# Side-chain swaps in a minibinder for ribosomal protein bL9

The target is large ribosomal subunit protein bL9 from a Planctomycetaceae bacterium.

Target sequence: MSRKRSAPHVAGTTNSSVELLLAESIPSLGLPGDLVRVKPGYARNYLIPQGLATVATEENRHAVEKHRARLLELQANEIKQLEGLADRIAAHSVTIEANANEEGQLYGSVNQNDISRSLTEAEFNITPEQIKLSGVLKELGMYTVQVQLHEHVEAEMKVWVVPSAEEMAEETGEEE

Starting binder sequence: SEEEKKMEVMSKFRMMLIVIHFLFNKYKDKKHRKALREFFEELRKMFKKLQKGEISPEEALRRLRRFIERLREDLEKLQ

Folding the sequences together gives this model.
Amino acid sequence: MSRKRSAPHVAGTTNSSVELLLAESIPSLGLPGDLVRVKPGYARNYLIPQGLATVATEENRHAVEKHRARLLELQANEIKQLEGLADRIAAHSVTIEANANEEGQLYGSVNQNDISRSLTEAEFNITPEQIKLSGVLKELGMYTVQVQLHEHVEAEMKVWVVPSAEEMAEETGEEE
Amino acid sequence: SEEEKKMEVMSKFRMMLIVIHFLFNKYKDKKHRKALREFFEELRKMFKKLQKGEISPEEALRRLRRFIERLREDLEKLQ
């Protein structure tokens, strides 16, 4: 199978393109602060008059490049911090006290809200939506639970469901 | 590492808390249940000390081993 596809016919039109700095997010074109190349007519008749972009000059290109490099560094630092948090969460285990019957089945259940509450008490700011749990926990025991910190950063955490002290004390209700 | 030792010993305590729950429900007489309640409370107190770092993982493990032996002996005496 031979690839006969020559370069796209756009070569001539790229000779007349103008470079713009986007001021707003434009679908299929870019995000605020992006440098884009567009046809002069599109720039003059739509993007610039509407305030969606400005002409990229050598002066503002340098500022955009410097700003962009700083943003990439900040993003890399953020991901590094989230990976550190993932390691701390992985080293942490949650202990949840619950009442259970003689077979170890919980009278209630443990869900993402219960786990999130325990993590918040341990000073981890994790919402229930970040906790990946395929159902509720219904038995005493140990579970492995995934916590979503970022699109590409997850943590694995152990959750223990243990008997409550109140369950053991209930035989003597007259001692209230 | 010290933190890994602590996590490992804590898991042994958690498992033992679960074991005592099943023992408590296995025995229906008041003598067994009173004893198991006292063992559970004692174990829970030791677990909290370990969590807070008030006892070392090595000391906690030694106490857990003695705890398990006492539990076994007391349960046999009550039979």
């Amino acid at each position: 199978m031979s690839r006969k596809r020559s370069a796209p016919h756009v070569a001539g039109t790229t000779n007349s393109s103008v470079e713009l700095l986007l001021a707003e997010s434009i679908p299929s074109l870019g995000l605020p602060g992006d440098l884009v190349r567009v046809k002069p007519g599109y720039a003059r008749n739509y993007l610039i008059p509407q305030g969606l972009a400005t002409v990229a000059t050598e002066e503002n290109r340098h500022a955009v490049e410097k700003h962009r490099a700083r943003l990439l560094e900040l993003q890399a630092n953020e991901i590094k911090q989230l990976e550190g948090l993932a390691d701390r969460i992985a080293a942490h285990s949650v202990t949840i006290e619950a009442n259970a019957n003689e077979e170890g089945q919980l009278y209630g259940s443990v869900n993402q809200n219960d786990i999130s509450r325990s993590l918040t008490e341990a000073e981890f700011n994790i919402t229930p939506e970040q906790i990946k749990l395929s159902g509720v926990l219904k038995e005493l025991g140990m579970y492995t639970v995934q916590v979503q910190l970022h699109e590409h950063v997850e943590a694995e955490m152990k959750v223990w469901v243990v008997p409550s002290a109140e369950e053991m004390a209930e035989e003597t209700g007259e001692e209230e | 590492s010290e933190e890994e030792k602590k996590m490992e010993v804590m898991s042994k305590f958690r498992m033992m808390l679960i074991v005592i729950h099943f023992l408590f429900n296995k025995y229906k007489d008041k003598k067994h249940r009173k004893a198991l309640r006292e063992f559970f409370e004692e174990l829970r107190k030791m677990f909290k000390k370990l969590q807070k770092g008030e006892i070392s993982p090595e000391e906690a493990l030694r106490r857990l081993r003695r705890f398990i032996e006492r539990l076994r002996e007391d349960l046999e005496k009550l039979q």

Every structure and outcome here is a model's prediction, and none has been checked by experiment.

## p.Arg14Tyr

What happens when tyrosine replaces Arg14 in the binder's first helix?

Predicted binding is much weaker than for the reference, the best design so far, which here is the starting one. Arg14 hydrogen-bonds to the target's Ser93 and Thr95 and lies against Trp160 and Val162. The variant has no reliable placement, perhaps because a rigid ring cannot fit where a flexible chain does.

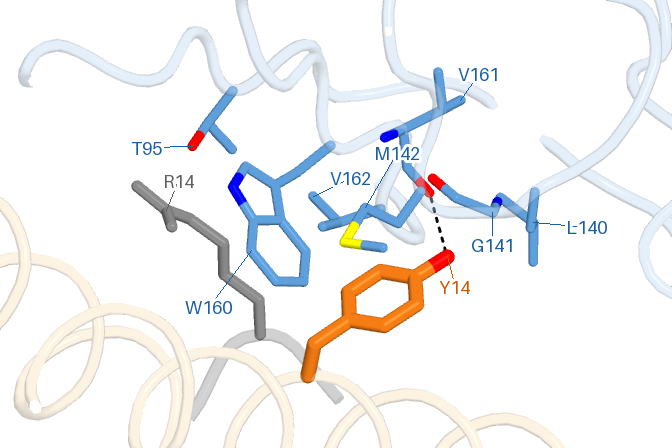
The p.Arg14Tyr swap near target Thr95, Trp160 and Val162, with the old side chain gray, the new one orange and target residues blue. The close-ups each come from a single predicted structure, whose polar contacts are dashed; some don't hold up in repeat predictions, and the text doesn't count them.

## p.Asn25Leu

How does leucine fare in place of Asn25, late in the first helix?

It scores far below the reference. Asn25 rests against Glu102 in a target loop, and with leucine the model cannot settle on a complex. A polar amide plausibly suits this acidic neighbor better than a hydrocarbon does.

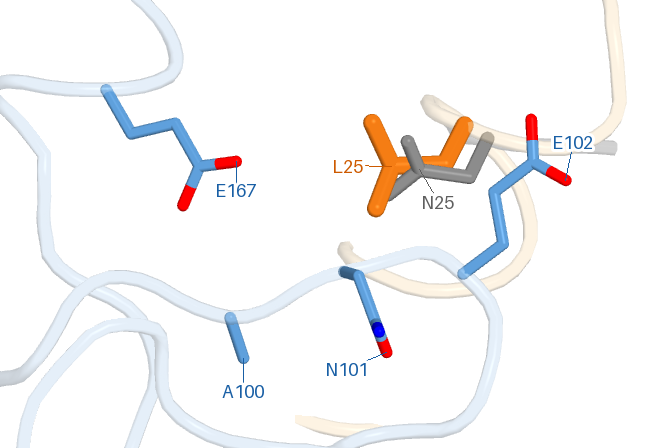
The p.Asn25Leu swap beside target Asn101 and Glu102.

## p.Glu41Met

What does methionine do at position 41, in the binder's second helix?

Computed binding goes up, and this variant becomes the reference. Glu41 has no lasting contact with the target, whereas Met41 packs against its Ala165. Elsewhere, binder Lys48 gains a salt bridge to Glu97, and Ile18 loses touch with Leu140. The gain may come from covering a small nonpolar surface with a flexible, hydrophobic side chain.

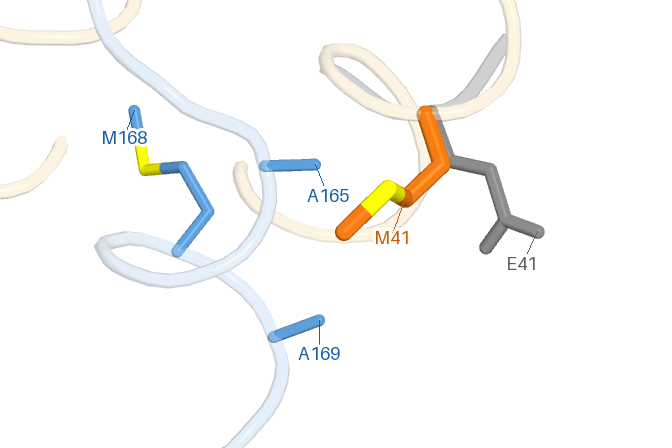
The p.Glu41Met swap with target Ala165, Met168 and Ala169.

## p.Phe40Leu

Can leucine stand in for the neighboring Phe40?

The swap is predicted to be very harmful. Phe40 spreads across the target's Pro163, Ser164, Ala165 and Met168, and the leucine variant cannot be docked with any certainty. Although still hydrophobic, leucine probably lacks the breadth to cover this patch.

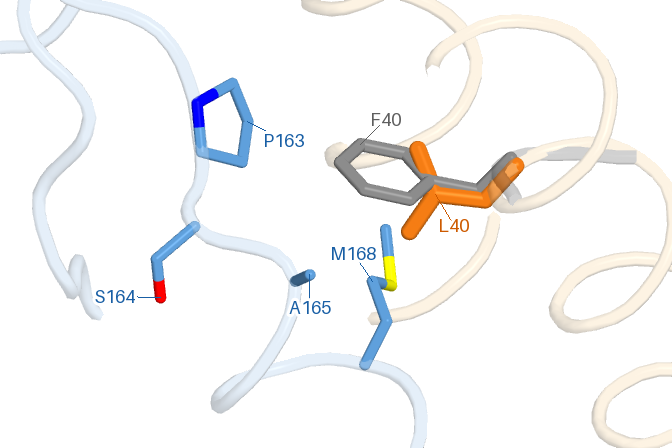
The p.Phe40Leu swap, overlaid on the reference pose, with target Pro163, Ser164, Ala165 and Met168.

## p.Phe22Val

What about valine for Phe22, in the first helix?

Predicted binding falls sharply. Phe22 lies along the target loop of Glu102, Glu103 and Gly104, while valine makes no sustained contact. Binder His21 picks up Met168, and Ile18 loses Val162. Valine seems too short to reach the loop, and its branched shape is also less suited to a helix.

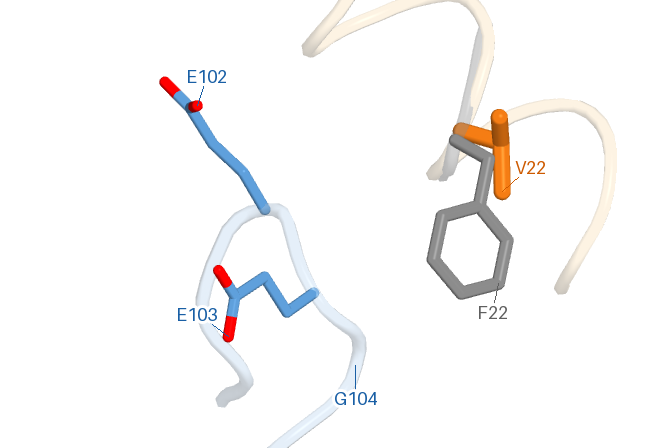
The p.Phe22Val swap facing target Glu102, Glu103 and Gly104.

## p.Leu17Ala

What follows from trimming the first helix's Leu17 to alanine?

The variant scores far below the reference and has no dependable bound arrangement. Leu17 only grazes the target's Pro163, so its contacts do not explain the loss. It may instead support the binder's own fold.

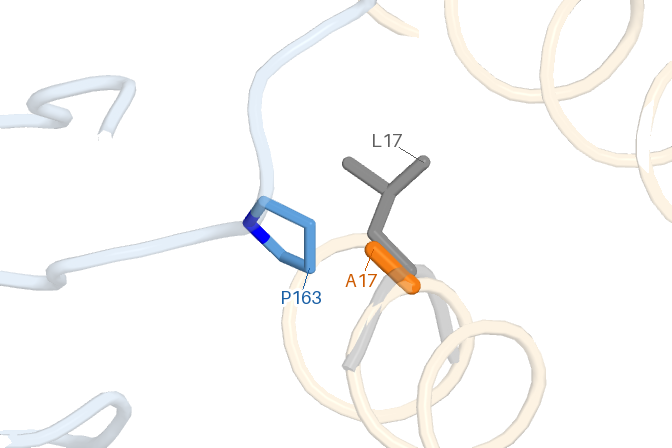
The p.Leu17Ala swap, overlaid on the reference pose, near target Pro163.

## p.Ile18Leu

Are isoleucine and leucine interchangeable at binder position 18?

The exchange is predicted to weaken binding greatly. Ile18 sits on Trp160 and Val162 of a target strand, and with leucine the binder's position becomes uncertain. The two residues are the same size but branch at different carbons, suggesting that shape matters here.

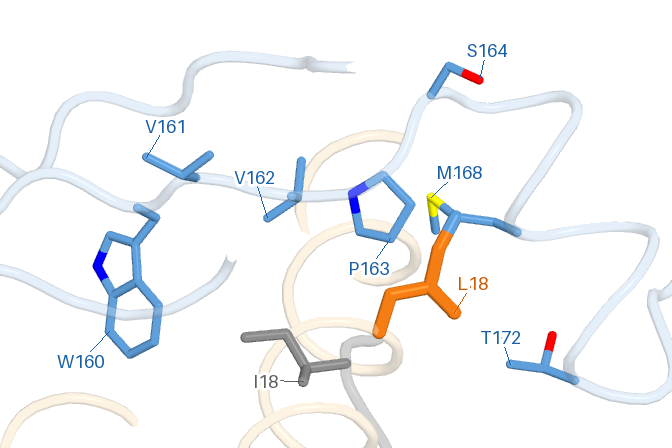
The p.Ile18Leu swap with target Trp160, Val162 and Pro163.

## p.Glu3Arg

What does reversing the charge of Glu3, near the binder's N-terminus, do?

Computed binding hardly moves, so the reference stays. Glu3 brushes the target's Ala91, and arginine leans on it more fully, while binder Arg33 loses its salt bridge to Glu171. This peripheral site seems to care little about charge.

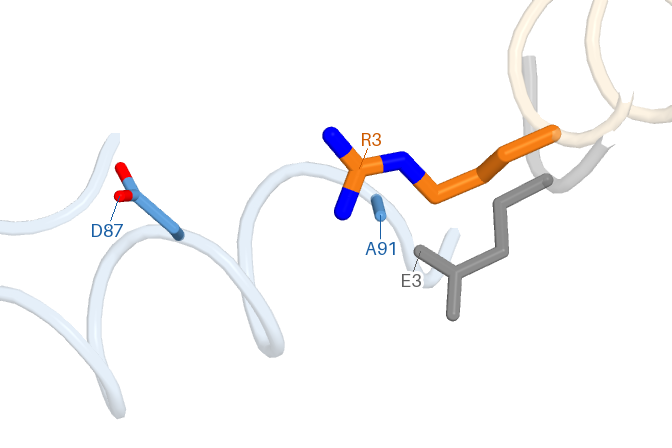
The p.Glu3Arg swap near target Asp87 and Ala91.

## p.Arg44Pro

How does the second helix respond to proline in place of Arg44?

Computed binding goes down steeply. Arg44 forms a salt bridge with the target's Glu97 and packs against Ala165, and the variant yields no trustworthy complex. Proline removes the charge and cannot donate a backbone hydrogen bond, so it may also distort the helix.

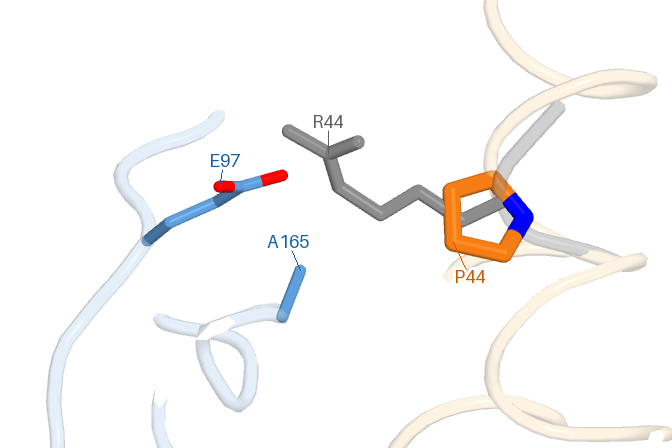
The p.Arg44Pro swap, overlaid on the reference pose, with target Glu97 and Ala165.

## p.Phe47Trp

What if the second helix's Phe47 grows into tryptophan?

This is predicted to be highly harmful. Phe47 rests on the target's Thr95, but with tryptophan the model is unsure where the binder goes. The larger double ring may crowd either the target strand or the binder's own core.

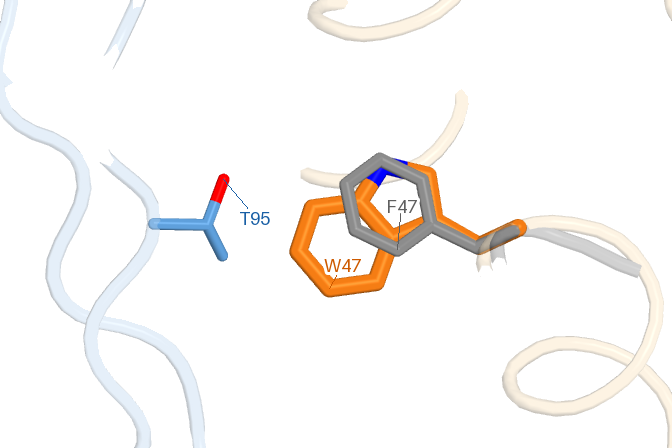
The p.Phe47Trp swap, overlaid on the reference pose, beside target Thr95.

## p.Arg37Asn

Can asparagine take over from Arg37 in the second helix?

Predicted binding is far weaker. Arg37 lies against the target's Met168, hydrogen-bonds to its backbone and forms a salt bridge with Glu171. No convincing placement emerges with asparagine, which is probably too short to reach this target helix well.

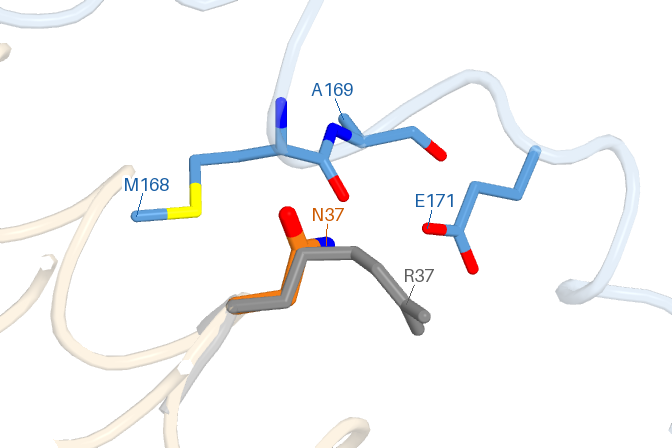
The p.Arg37Asn swap, overlaid on the reference pose, with target Met168, Ala169 and Glu171.

## p.Glu3Phe

How does an aromatic ring fare at binder position 3?

The swap is predicted to be harmless but no help, and it is not kept. Where glutamate skims the target's Ala91, phenylalanine packs against Ala91 and His92. Binder Met7 shifts from Ala91 to His92, Arg37 meets Glu170, and Arg33 loses its bridge to Glu171. The contacts rearrange without an evident net gain.

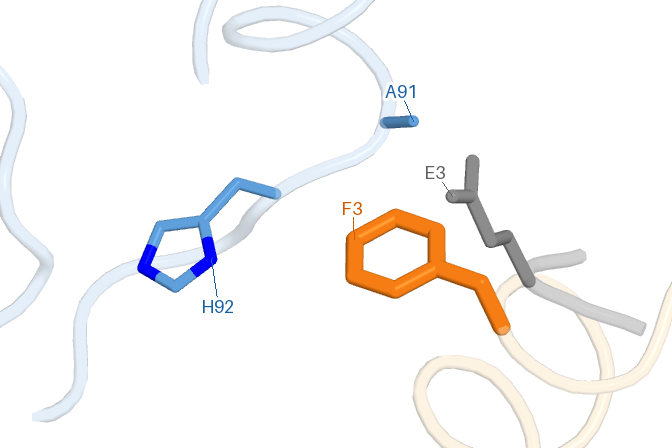
The p.Glu3Phe swap with target Ala91 and His92.

## p.Arg14Ala

What happens when the binder's Arg14 is cut back to alanine?

The swap is predicted to strengthen binding, and it joins Met41 in the new reference. The hydrogen bonds to the target's Ser93 and Thr95 go, as does the contact with Val162, and Ala14 sits against Met142 and Trp160.

The first helix also resettles. Binder Met10 reaches Trp160, Leu17 reaches Val162 and Ile18 regains Leu140, while Ser11, Met15 and Ile18 no longer pack on Trp160. A small side chain may let the helix fit this nonpolar surface better, which would also account for tyrosine's poor result.

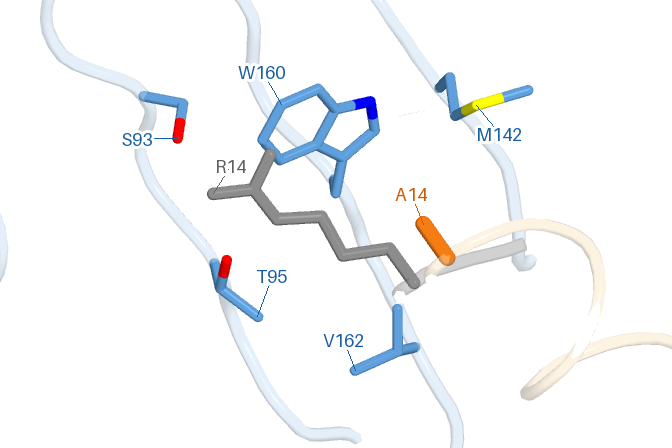
The p.Arg14Ala swap with target Ser93, Thr95, Met142, Trp160 and Val162.

## p.Arg44Pro with Ala14 in place

What does proline at binder position 44 do in this reference?

It again scores far below the reference, with no well-defined complex. Arg44 still pairs with the target's Glu97 and touches Ala165, so the likely costs are the same: a lost salt bridge and a disturbed helix.

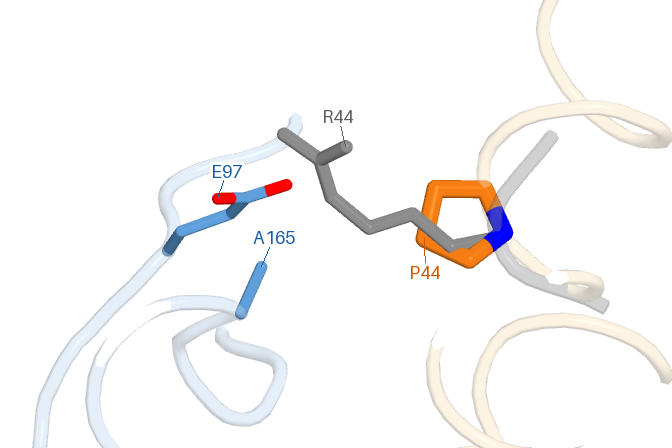
The p.Arg44Pro swap, overlaid on the Ala14 reference pose, near target Glu97 and Ala165.

## p.Arg37Asn with Ala14 in place

And how does asparagine at binder position 37 fare now?

Computed binding drops a long way here too. In this reference Arg37 simply packs against the target's Met168, and asparagine makes only glancing contact with Met168 and Ala169. Since the bridge to Glu171 is already absent, side-chain reach is the likelier explanation for both asparagine results.

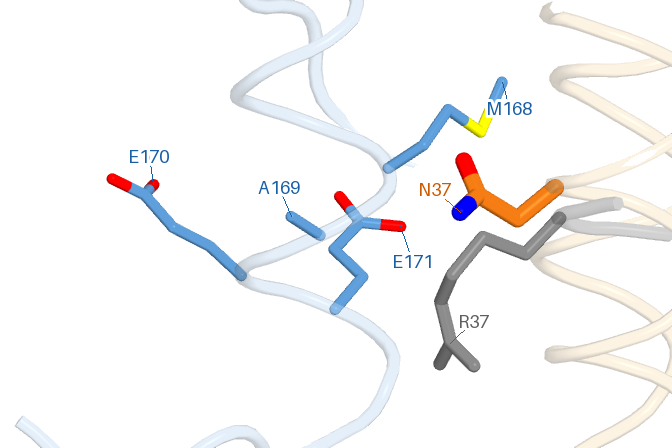
The p.Arg37Asn swap beside target Met168, Ala169, Glu170 and Glu171.

## p.Glu3Gln

What comes of neutralizing the binder's Glu3 with glutamine?

The variant scores about level with the reference, which is retained. Glutamine turns a faint touch on the target's Ala91 into a fuller contact. As with arginine and phenylalanine, extra packing at this edge appears to count for little.

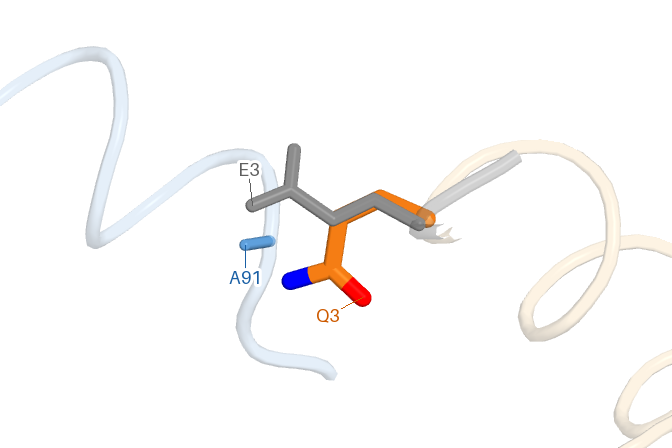
The p.Glu3Gln swap next to target Ala91.

## p.Ala14Asp

What if the binder's Ala14 becomes aspartate?

The swap is predicted to weaken binding severely. Alanine nestles against the target's Met142 and Trp160, and the aspartate variant finds no credible position. A short carboxylate would probably be shut away from water among these nonpolar groups, whereas the original arginine is long enough to reach polar partners.

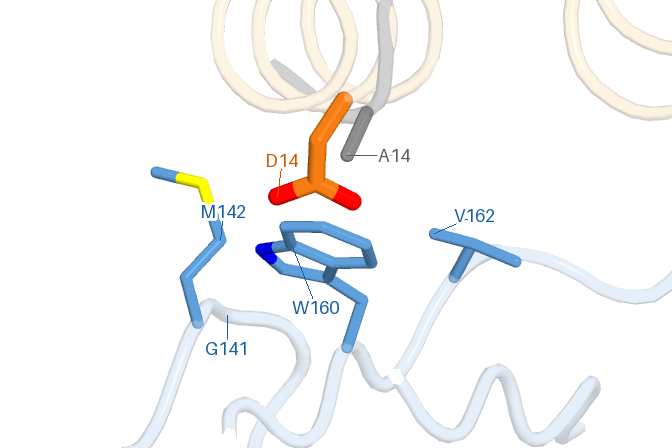
The p.Ala14Asp swap, overlaid on the reference pose, with target Met142, Trp160 and Val162.

## p.Ser11Asp

How does aspartate fare one helical turn earlier, in place of Ser11?

Predicted binding is stronger, and the swap is carried forward. Ser11 scarcely meets the target's Met142 and Trp160. Asp11 packs against Lys158 and Trp160, forming a salt bridge with the lysine and a hydrogen bond with the tryptophan.

Binder Met15 and Ile18 return to Trp160, and Ile18 to Val162. In exchange, Met7 leaves Ser93, Met10 leaves Trp160, and Gln51 loses a hydrogen bond to Thr95. The acid probably helps here because it has a positive partner within reach.

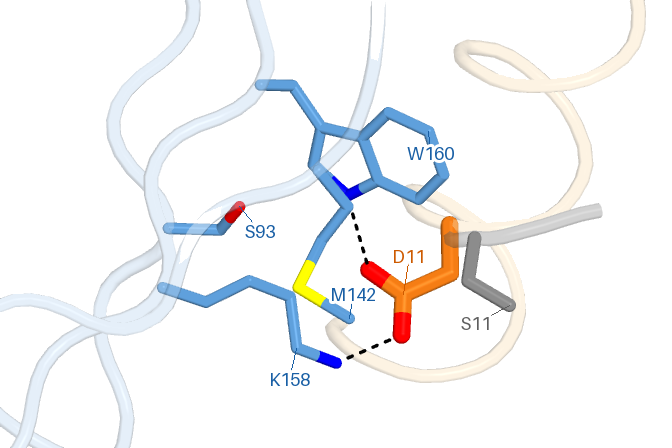
The p.Ser11Asp swap with target Met142, Lys158 and Trp160.

## What does this target want from a binder?

The best design combines p.Glu41Met, p.Arg14Ala and p.Ser11Asp. It scores far above the starting design, and its interface is predicted with confidence.

Final binder sequence: SEEEKKMEVMDKFAMMLIVIHFLFNKYKDKKHRKALREFFMELRKMFKKLQKGEISPEEALRRLRRFIERLREDLEKLQ

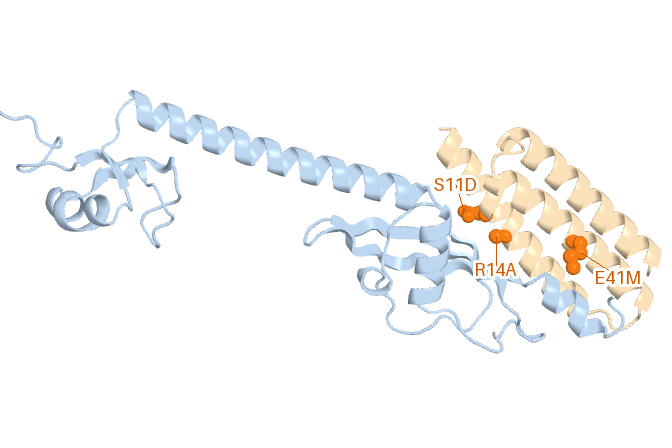
The whole final complex, with the target pale blue, the binder pale orange and the side chains that differ from the start as orange spheres.

On the binder's first helix, the predictions favor a close fit around the target's Trp160: a small, nonpolar Ala14, the branched Ile18, and an acidic Asp11 that pairs with Lys158. Farther along, they favor aromatic Phe22 and polar Asn25 against the Glu102 loop. Leu17 is worth keeping despite its modest contact with the target.

On the second helix, they favor Phe40 across the target's Pro163 to Met168 patch, hydrophobic Met41 on Ala165, long Arg37 against Met168, positive Arg44 toward Glu97, and Phe47 on Thr95. Binder position 3 accepts charged, polar and aromatic side chains with little predicted effect.

The predictions argue against tyrosine or aspartate at binder position 14, smaller side chains at 17, 22, 37 and 40, proline at 44 and tryptophan at 47. They also disfavor leucine at 25, and even at 18, where it differs from isoleucine only in shape.